# Nanobody mutations against a bacterial NIPSNAP family protein

Target, a bacterial NIPSNAP family protein: MTAMSERIFELRTYVTNPGKLAALHRRFREHTLGLFERHGMEVVGFFTPTEGPDAERTLIYLLAFPDRATADQAWQNFRTDPDWIKAKDESEVDGPLMERIESQFLDPTDYSPVR

Starting nanobody (both chains numbered sequentially): QVQLVESGGGLVQAGGSLRLSCAASGFTIGVDEIRWYRQAPGKEREWVAAIILERGRTYYADSVKGRFTISRDNAKNTVYLQMNSLKPEDTAVYYCNVEKEDDYDHYRTYWGQGTQVTVSA

Here is the predicted structure of the unmutated complex.
């Protein structure tokens, strides 16, 4: 009997302003990971590009959710969390960390080992 | 669809003033963070100012503190950058940006096309 349900994934690409990648990593270690856990946002992995024009300013990560409605609610809860708002404010007193953000929701293929 | 359009750039003498506009369409400014950046020829794009609209807080790069003021007009769905005491080193293309979901619920940063500011000695 197959008890699996398909999860959805979100691939997020953060490109920081010059010189801000270390501060972004610190915010993730000190605040964002705990807030993701609080709001039920499962992290699949964090990566940095090995090469490319923006590799030294880029963080790529993959989240998993049970479905899209859950993802939308989790992000809403995360974005309005006072602890997140405080962490973002404090990390950005000398300007925003991010130059640009992209995200894309993904369905796993039937051959994907991560499902 | 989310769109930002900058305007108000031009040629101005050192010591003069300009007001840039960042007009938003496809969303209503109200809880967003709107940021201004600039890019001079041959240089990396640098952040200039930000307004966090929900909290009304403003932030400025050291190079423009005391000279530039960011503000908003919610009725016009527009953010402004008032630039006073302009210097030749302020010469750049100025951009605004915002992070929003697109029509496919992909979260991304939207940039305007930019407006040129040239400050002559």
């Amino acid at each position: 009997m197959t008890a699996m349900s398909e999860r959805i994934f979100e691939l997020r690409t953060y490109v920081t302003n010059p010189g801000k990648l270390a501060a972004l990593h610190r915010r993730f270690r000190e605040h964002t990971l705990g807030l993701f856990e609080r709001h039920g946002m499962e992290v699949v992995g964090f990566f940095t590009p090995t090469e490319g024009p923006d590799a030294e300013r880029t963080l790529i990560y993959l989240l998993a959710f049970p479905d899209r409605a859950t993802a939308d609610q989790a992000w809403q809860n995360f974005r309005t969390d006072p602890d997140w708002i405080k962490a973002k404010d404090e990390s950005e007193v000398d300007g925003p960390l991010m130059e640009r953000i992209e995200s894309q929701f993904l369905d796993p293929t039937d051959y994907s080992p991560v499902r | 669809q989310v769109q930002l359009v900058e305007s108000g750039g031009g040629l101005v003498q050192a010591g003069g003033s300009l007001r840039l506009s960042c007009a938003a369409s496809g969303f209503t400014i109200g809880v967003d963070e709107i940021r201004w950046y600039r890019q001079a020829p041959g240089k990396e794009r640098e952040w200039v100012a930000a307004i966090i609209l929900e909290r009304g807080r403003t932030y400025y790069a050291d190079s423009v503190k005391g000279r530039f003021t960011i503000s908003r007009d919610n009725a016009k769905n527009t953010v402004y950058l008032q630039m006073n005491s302009l210097k030749p080193e302020d010469t750049a293309v100025y951009y605004c940006n915002v992070e929003k979901e697109d029509d496919y619920d992909h979260y991304r940063t939207y940039w305007g096309q930019g407006t040129q500011v040239t400050v002559s000695a």

All structures and effects here come from computational prediction, and none has been confirmed by experiment.

## R108T

The first candidate shortened CDR3 Arg108, which only grazed target Ile101 and Glu102. Predicted affinity fell, and no reliable binding pose emerged. Such faint contacts did not explain the loss.

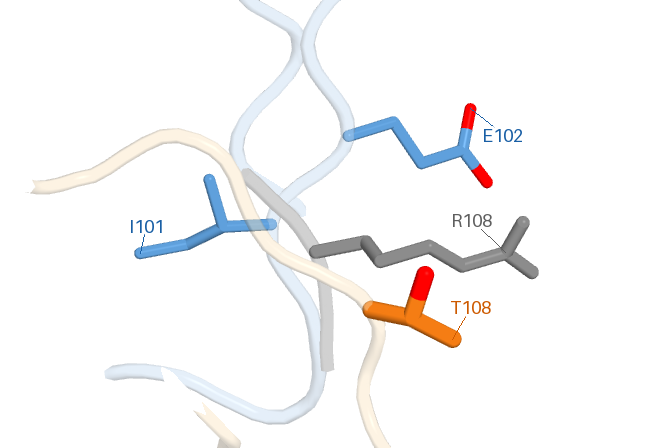
R108T near target Ile101 and Glu102, with the old side chain gray, the new one orange and target residues blue. Throughout, dashed lines are the polar contacts of just the one model drawn; only those that persist from model to model count as bonds in the text.

## R55E

In CDR2, Arg55 lay against target Ile85 and formed a salt bridge with target Asp89. Glutamate here was disfavored by the calculation, leaving the pose uncertain. The reversed charge probably turned attraction to Asp89 into repulsion.

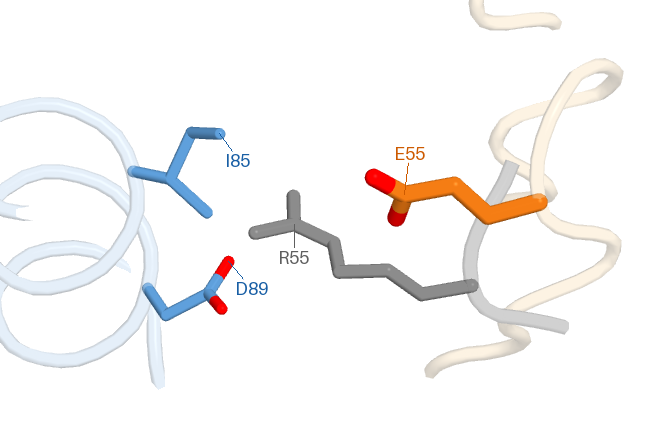
R55E with target Ile85 and Asp89.

## D32Y

Asp32 in CDR1 had no consistent target contact. With tyrosine in its place, the modelled interface deteriorated and no dependable pose was found. The contacts offered no reason why.

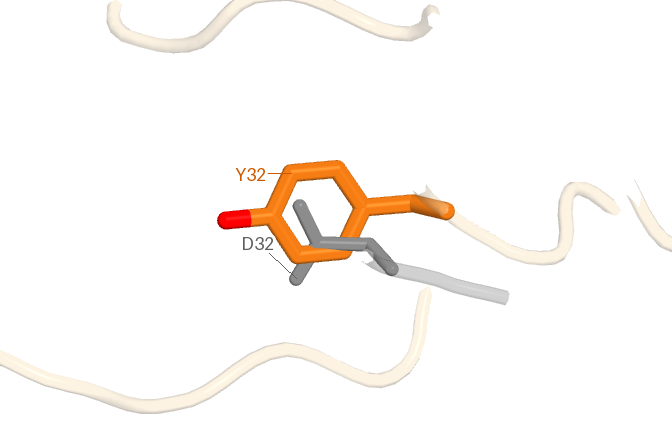
D32Y, with no target residue close enough to draw.

## R57K and H106Y

CDR2 Arg57 formed a salt bridge with target Asp89, while CDR3 His106 rested against target Ser103 and Gln104. Predicted affinity stayed about level, and the parent sequence was kept. Lys57 touched Asp89 without the salt bridge, and Tyr106 hydrogen-bonded to target Glu102, so gains and losses may have cancelled.

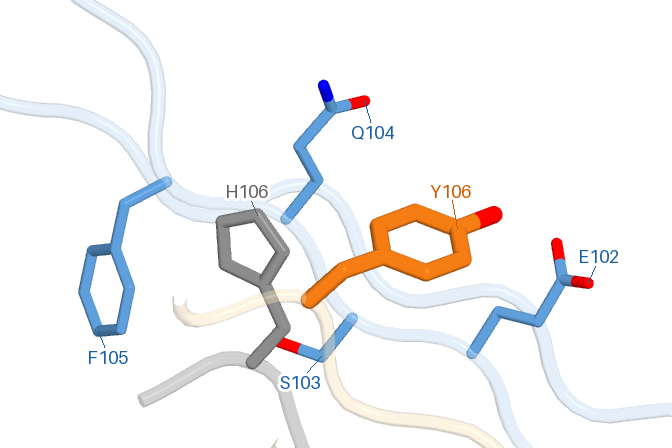
H106Y with target Glu102, Ser103, Gln104 and Phe105.

## Y104F and Y107F

This candidate removed hydroxyl groups from CDR3. Tyr104 skimmed target Arg68, while Tyr107 contacted target Arg79 and Ile101 and made backbone hydrogen bonds with target Ser103. The pair was predicted to weaken binding and gave no trustworthy pose. Phenylalanine can make the same backbone bonds, so the cause was unclear.

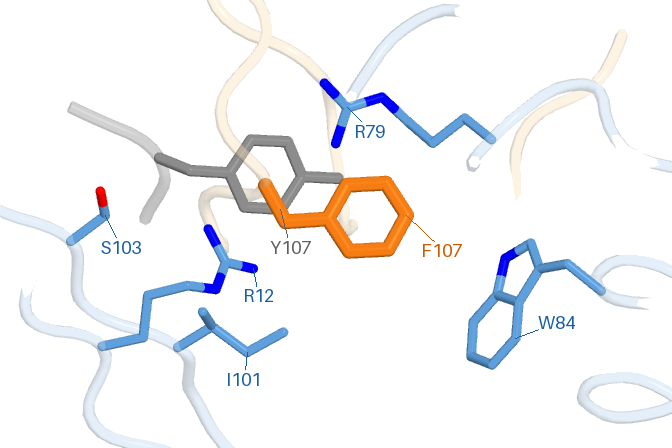
Y107F with target Arg12, Arg79, Trp84, Ile101 and Ser103.

## R57K, E99I and Y107V

Binder Arg57 paired with target Asp89. In CDR3, Glu99 and Tyr107 both touched target Ile101, with Tyr107 also reaching target Arg79 and Ser103. The modelled interface improved, and all three mutations entered the parent sequence.

Lys57 kept the salt bridge, Ile99 spread across target Met98, Arg100 and Ile101, and Val107 sat against target Ile101 and Ser103. Branched hydrophobic side chains plausibly suited the nonpolar Ile101 better than a carboxylate did, though no mutation could be credited alone.

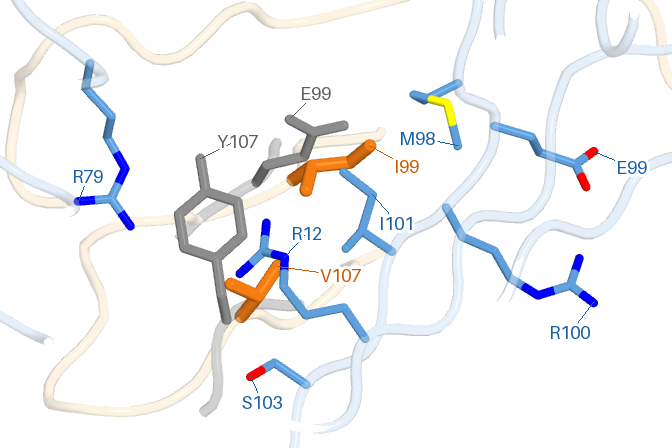
Y107V and E99I with target residues including Met98, Arg100, Ile101 and Ser103.

## Y59L, V107G and T109S

CDR2 Tyr59 hydrogen-bonded to target Asp89 and touched target Glu92 and Val93. In CDR3, Val107 met target Ile101 and Ser103, and Thr109 met target Arg100 and the Ile101 backbone. The calculation was essentially indifferent, so the parent sequence stayed. Leu59 and Gly107 made only faint contact, and Ser109 still touched Arg100. New hydrogen bonds from binder His106 to target Arg12 and Asp72 may have compensated.

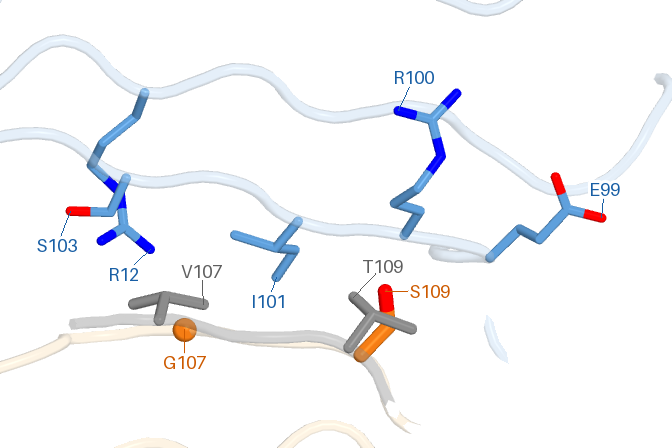
T109S and V107G with target residues including Arg100, Ile101 and Ser103.

## R55I, I99Q and D105E

Binder Arg55 paired with target Asp89, and binder Ile99 covered target Met98, Arg100 and Ile101. CDR3 Asp105 formed a salt bridge with target Arg68 but sat near the like-charged target Asp72. Predicted affinity fell sharply, with no reliable pose. Removing a favorable charge and a hydrophobic side chain, while keeping an acid at 105, could account for this.

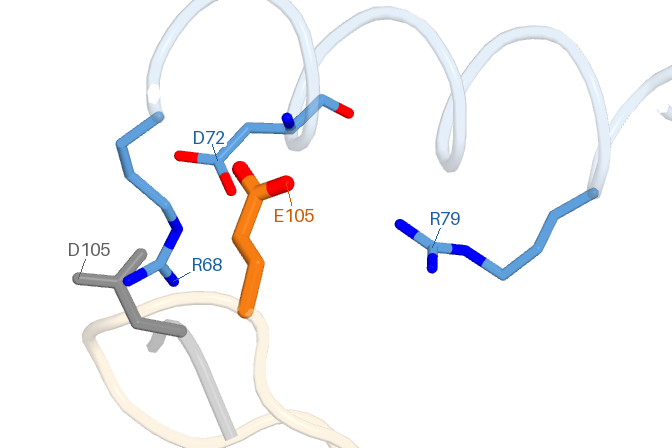
D105E with target Arg68, Asp72 and Arg79.

## R55A and K57N

Arg55 and Lys57 of CDR2 each formed a salt bridge with target Asp89. Neutralizing them was disfavored by the calculation, and the pose became uncertain. The acidic Asp89 likely needed a positive partner in this loop.

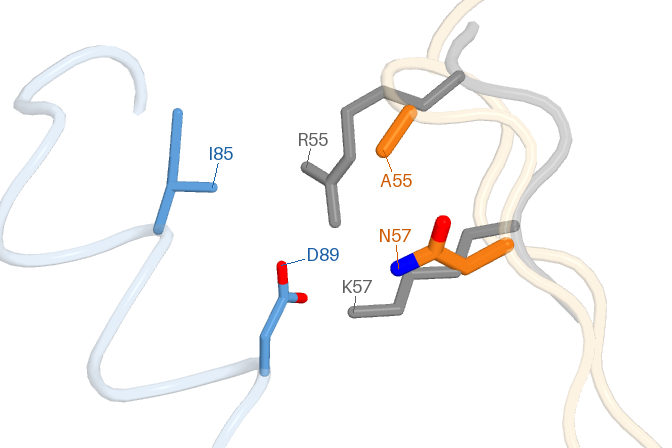
R55A and K57N with target Ile85 and Asp89, the variant laid onto the earlier design's pose.

## D105N

Binder Asp105 lay between an attraction to target Arg68 and a repulsion from target Asp72. Changing it to an amide was predicted to strengthen binding greatly, and this candidate became the parent sequence.

Asn105 gave up the Arg68 contacts and hydrogen-bonded to Asp72. Asparagine is nearly the same shape as aspartate but is neutral and can donate hydrogen bonds, so it probably turned an unfavorable neighbor into a partner. Elsewhere, binder Ala50 and Tyr59 gained contact with target Pro96 and Gly95, respectively, while binder Lys57 lost its salt bridge.

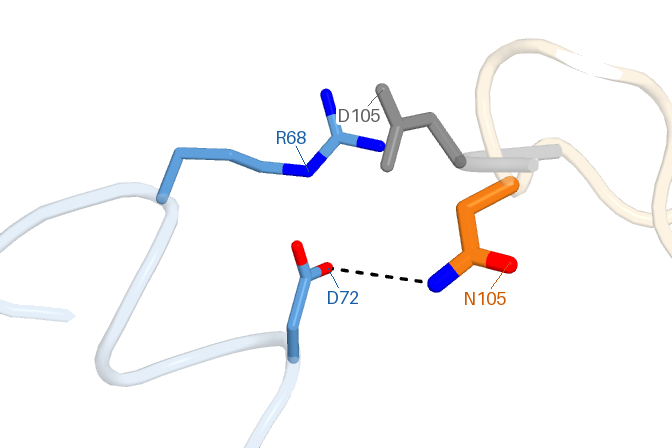
D105N with target Arg68 and Asp72.

## R35Y, Y59W and V107P

CDR1 Arg35 touched target Pro96 and hydrogen-bonded to the target Met98 backbone. Binder Tyr59 lay against target Val93 and Gly95, and binder Val107 made backbone hydrogen bonds with target Ser103. The modelled interface deteriorated.

Tyr35 kept only the Pro96 contact, and Trp59 bonded to the target Glu92 backbone instead. Pro107, which has no backbone NH, lost the bonds to Ser103. Weaker attachment to the target's backbone was a plausible cause.

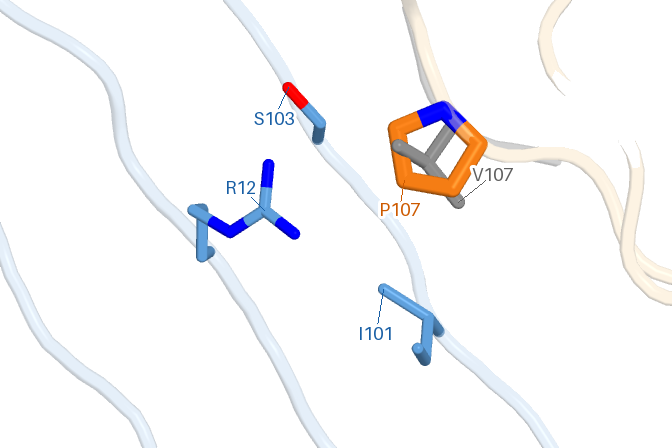
V107P with target Arg12, Ile101 and Ser103.

## E101Y and H106R

In CDR3, Glu101 formed a salt bridge with target Arg79, and His106 lay along target Ser103 to Phe105. Predicted affinity dropped. Tyr101 bonded to target Lys88 instead, Arg106 shifted toward target Glu102, and binder Arg108 lost a salt bridge to that glutamate. This rearrangement may have been the cost, but it could not be pinned on either mutation.

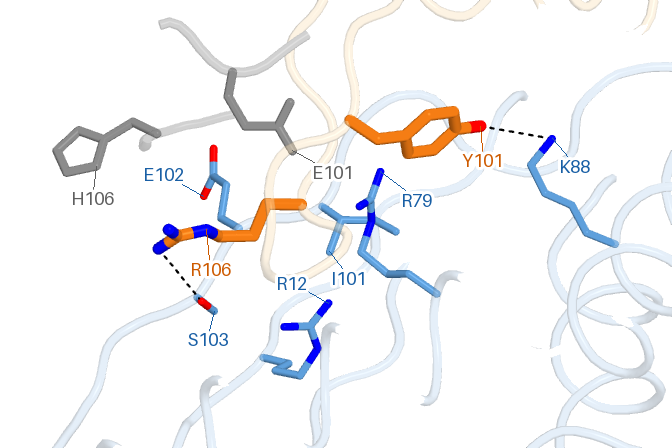
H106R and E101Y with target residues including Arg79, Lys88 and Glu102, the old binder laid onto the new pose.

## Y59H, E101Q and H106F

Binder Tyr59 touched target Val93 and Gly95, binder Glu101 paired with target Arg79, and binder His106 lined target Ser103 to Phe105. Predicted affinity held roughly steady, and the parent sequence remained. His59 added hydrogen bonds to the target Glu92 and Val93 backbone, Phe106 covered the same stretch as histidine, and Gln101 only brushed Arg79. That salt bridge therefore seemed replaceable.

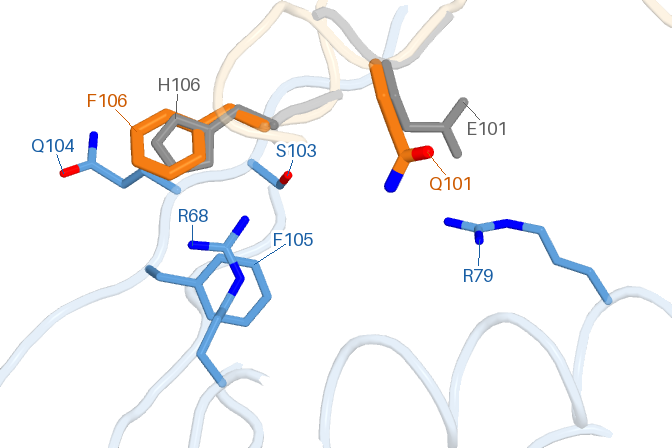
H106F and E101Q with target residues including Arg79, Ser103, Gln104 and Phe105.

## Y59L, I99W and T109A

Binder Tyr59 rested on target Val93 and Gly95, while binder Ile99 and Thr109 both engaged target Arg100 and Ile101. The calculation strongly disfavored this candidate.

Trp99 spanned target Met98 to Ile101, but Ala109 lost steady contact, Leu59 hardly reached the target, and binder Asn97 lost its hydrogen bond to the target Glu99 backbone. Leu59 had been tolerated earlier, so the bulky indole or the missing hydroxyl at 109 seemed likelier causes.

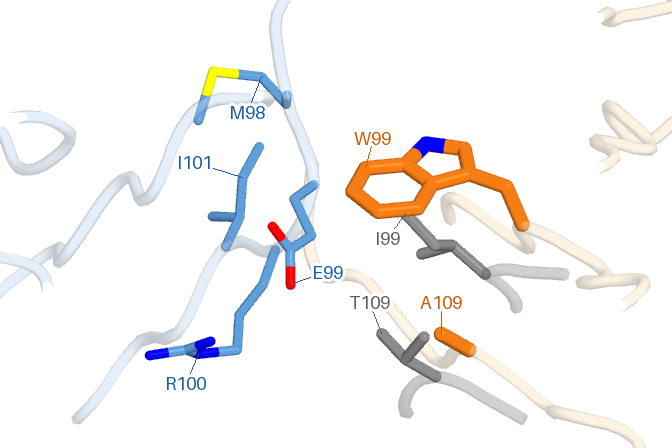
I99W and T109A with target Met98 to Ile101, the old binder laid onto the new pose.

## Y59R, Y104N and T109L

Binder Tyr59 contacted target Val93 and Gly95, and the backbone of binder Tyr104 bonded to target Arg68. Binder Thr109 hydrogen-bonded to the target Ile101 backbone. Predicted affinity fell steeply, and no dependable pose remained. Like alanine, leucine at 109 lacked a hydroxyl, a possible shared cause, although the other mutations may have contributed.

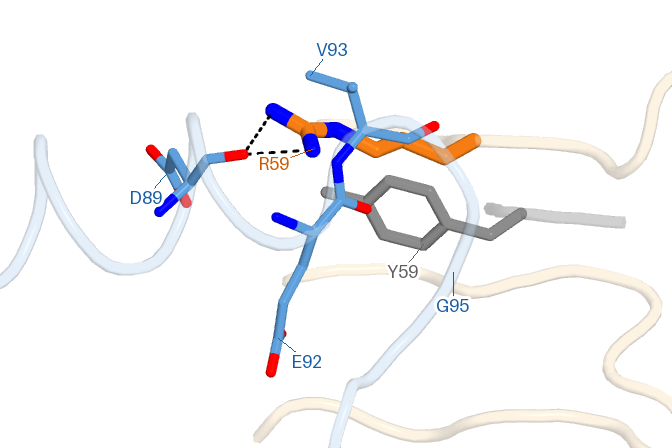
Y59R with target Asp89, Glu92, Val93 and Gly95.

## L53P and H106R

CDR2 Leu53 made no lasting target contact, whereas binder His106 lay along target Ser103 to Phe105 and bonded to the Phe105 backbone. The modelled interface improved, and both mutations joined the parent sequence.

Pro53 stayed off the target and Arg106 only skimmed it, so their own contacts did not explain the gain. Binder Lys57 regained its salt bridge with target Asp89, and binder Ile99 reached target Met98, while binder Glu33 lost its pairing with target Lys88. Proline may have stiffened CDR2 helpfully, but it was never tested alone.

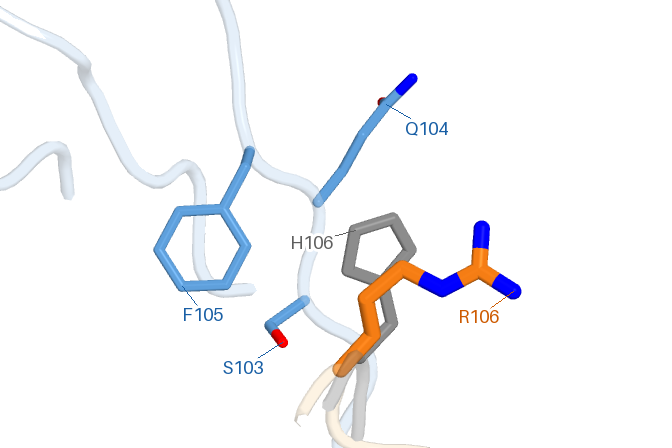
H106R with target Ser103, Gln104 and Phe105.

## D32Y, E101Y and R108T

Binder Asp32 had no steady target contact, and binder Glu101 paired with target Arg79. Binder Arg108 now formed a salt bridge with target Glu102 and bonded to the target Ser103 backbone. This combination was predicted to weaken binding substantially.

Tyr32 and Thr108 made no steady contact, Tyr101 moved to target Lys88, and binder Asn97, Asn105 and Val107 lost hydrogen bonds. Losing Arg108 plausibly loosened CDR3, though D32Y had also been disfavored alone.

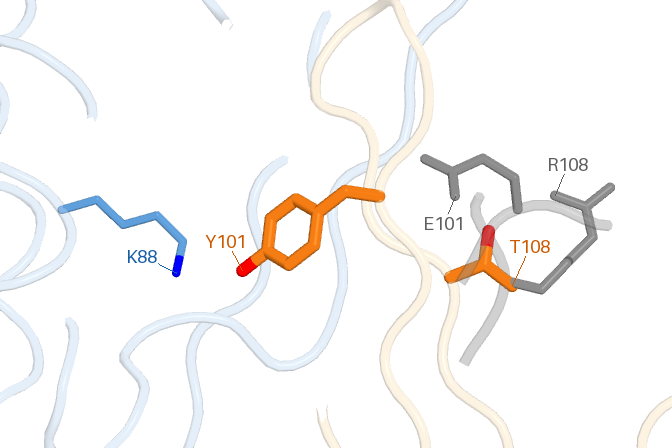
R108T and E101Y with target Lys88, the old binder laid onto the new pose.

## E101Y, D103S and Y104R

In CDR3, Glu101 paired with target Arg79, Asp103 had no regular target contact, and Tyr104 bonded through its backbone to target Arg68. The modelled interface was about as good as before, and the parent sequence was retained. Tyr101 hydrogen-bonded to Arg79, Ser103 of the binder stayed clear, and Arg104 kept the backbone bond. Tyrosine at 101 thus appeared acceptable when it still engaged Arg79.

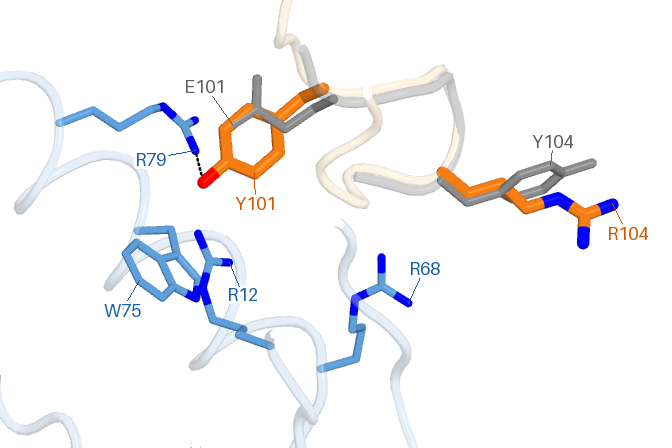
E101Y and Y104R with target Arg12, Arg68, Trp75 and Arg79.

## N97D, N105D and R108L

In CDR3, Asn97 hydrogen-bonded to the target Glu99 backbone, Asn105 bonded to target Asp72, and Arg108 paired with target Glu102. Predicted affinity fell a long way. Asp97 and Leu108 made only glancing contact, and Asp105 had no steady partner. Each mutation removed a hydrogen-bond donor and made the binder more negative beside an acidic target residue, which likely explained the loss.

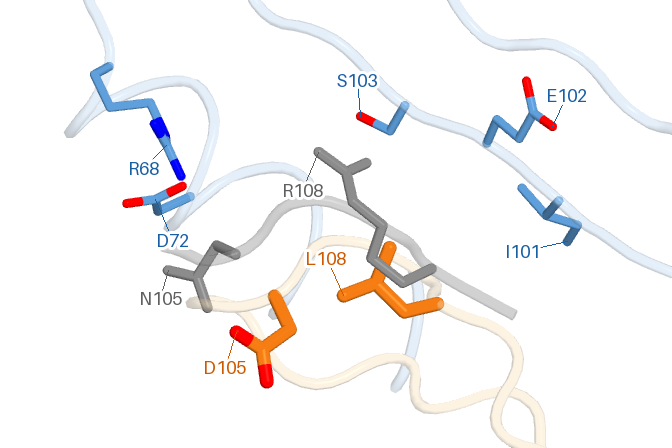
R108L and N105D with target residues including Arg68, Asp72 and Glu102.

## The resulting design and what the target wants

The best design carried L53P, R57K, E99I, D105N, H106R and Y107V. Its modelled interface was confidently placed and far better than the starting one.

Final nanobody: QVQLVESGGGLVQAGGSLRLSCAASGFTIGVDEIRWYRQAPGKEREWVAAIIPERGKTYYADSVKGRFTISRDNAKNTVYLQMNSLKPEDTAVYYCNVIKEDDYNRVRTYWGQGTQVTVSA

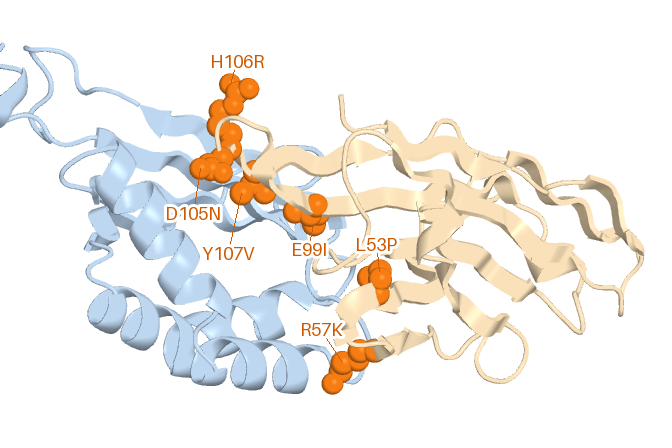
The final complex, with the target pale blue, the binder pale orange and side chains that differ from the start as orange spheres.

The predictions favored a CDR3 running along the target's strand from Glu99 to Ser103. There, they preferred branched hydrophobic side chains at binder positions 99 and 107 against target Ile101, supported by hydrogen bonds to the target's backbone from binder Asn97, Val107 and Thr109. Binder Arg35, Tyr37 and Trp47 held neighboring target loops throughout the final interface, covering Asn17, Asp94 to Pro96, and Met98.

Around that core, the predictions favored matching the target's acids: a neutral amide at binder 105 for Asp72, arginine at 108 for Glu102, and positive side chains at 55 and 57 for Asp89. Asn105 was the clearest single gain. Binder positions 59, 101 and 106 accepted several side chains, depending on the accompanying mutations.

The calculation argued against acids at binder 55 or 105, replacing Arg108, and tyrosine at 32. With less certainty, since these were tested only in combination, it also disfavored aspartate at 97, tryptophan or glutamine at 99, proline at 107, and losing the hydroxyl at 109.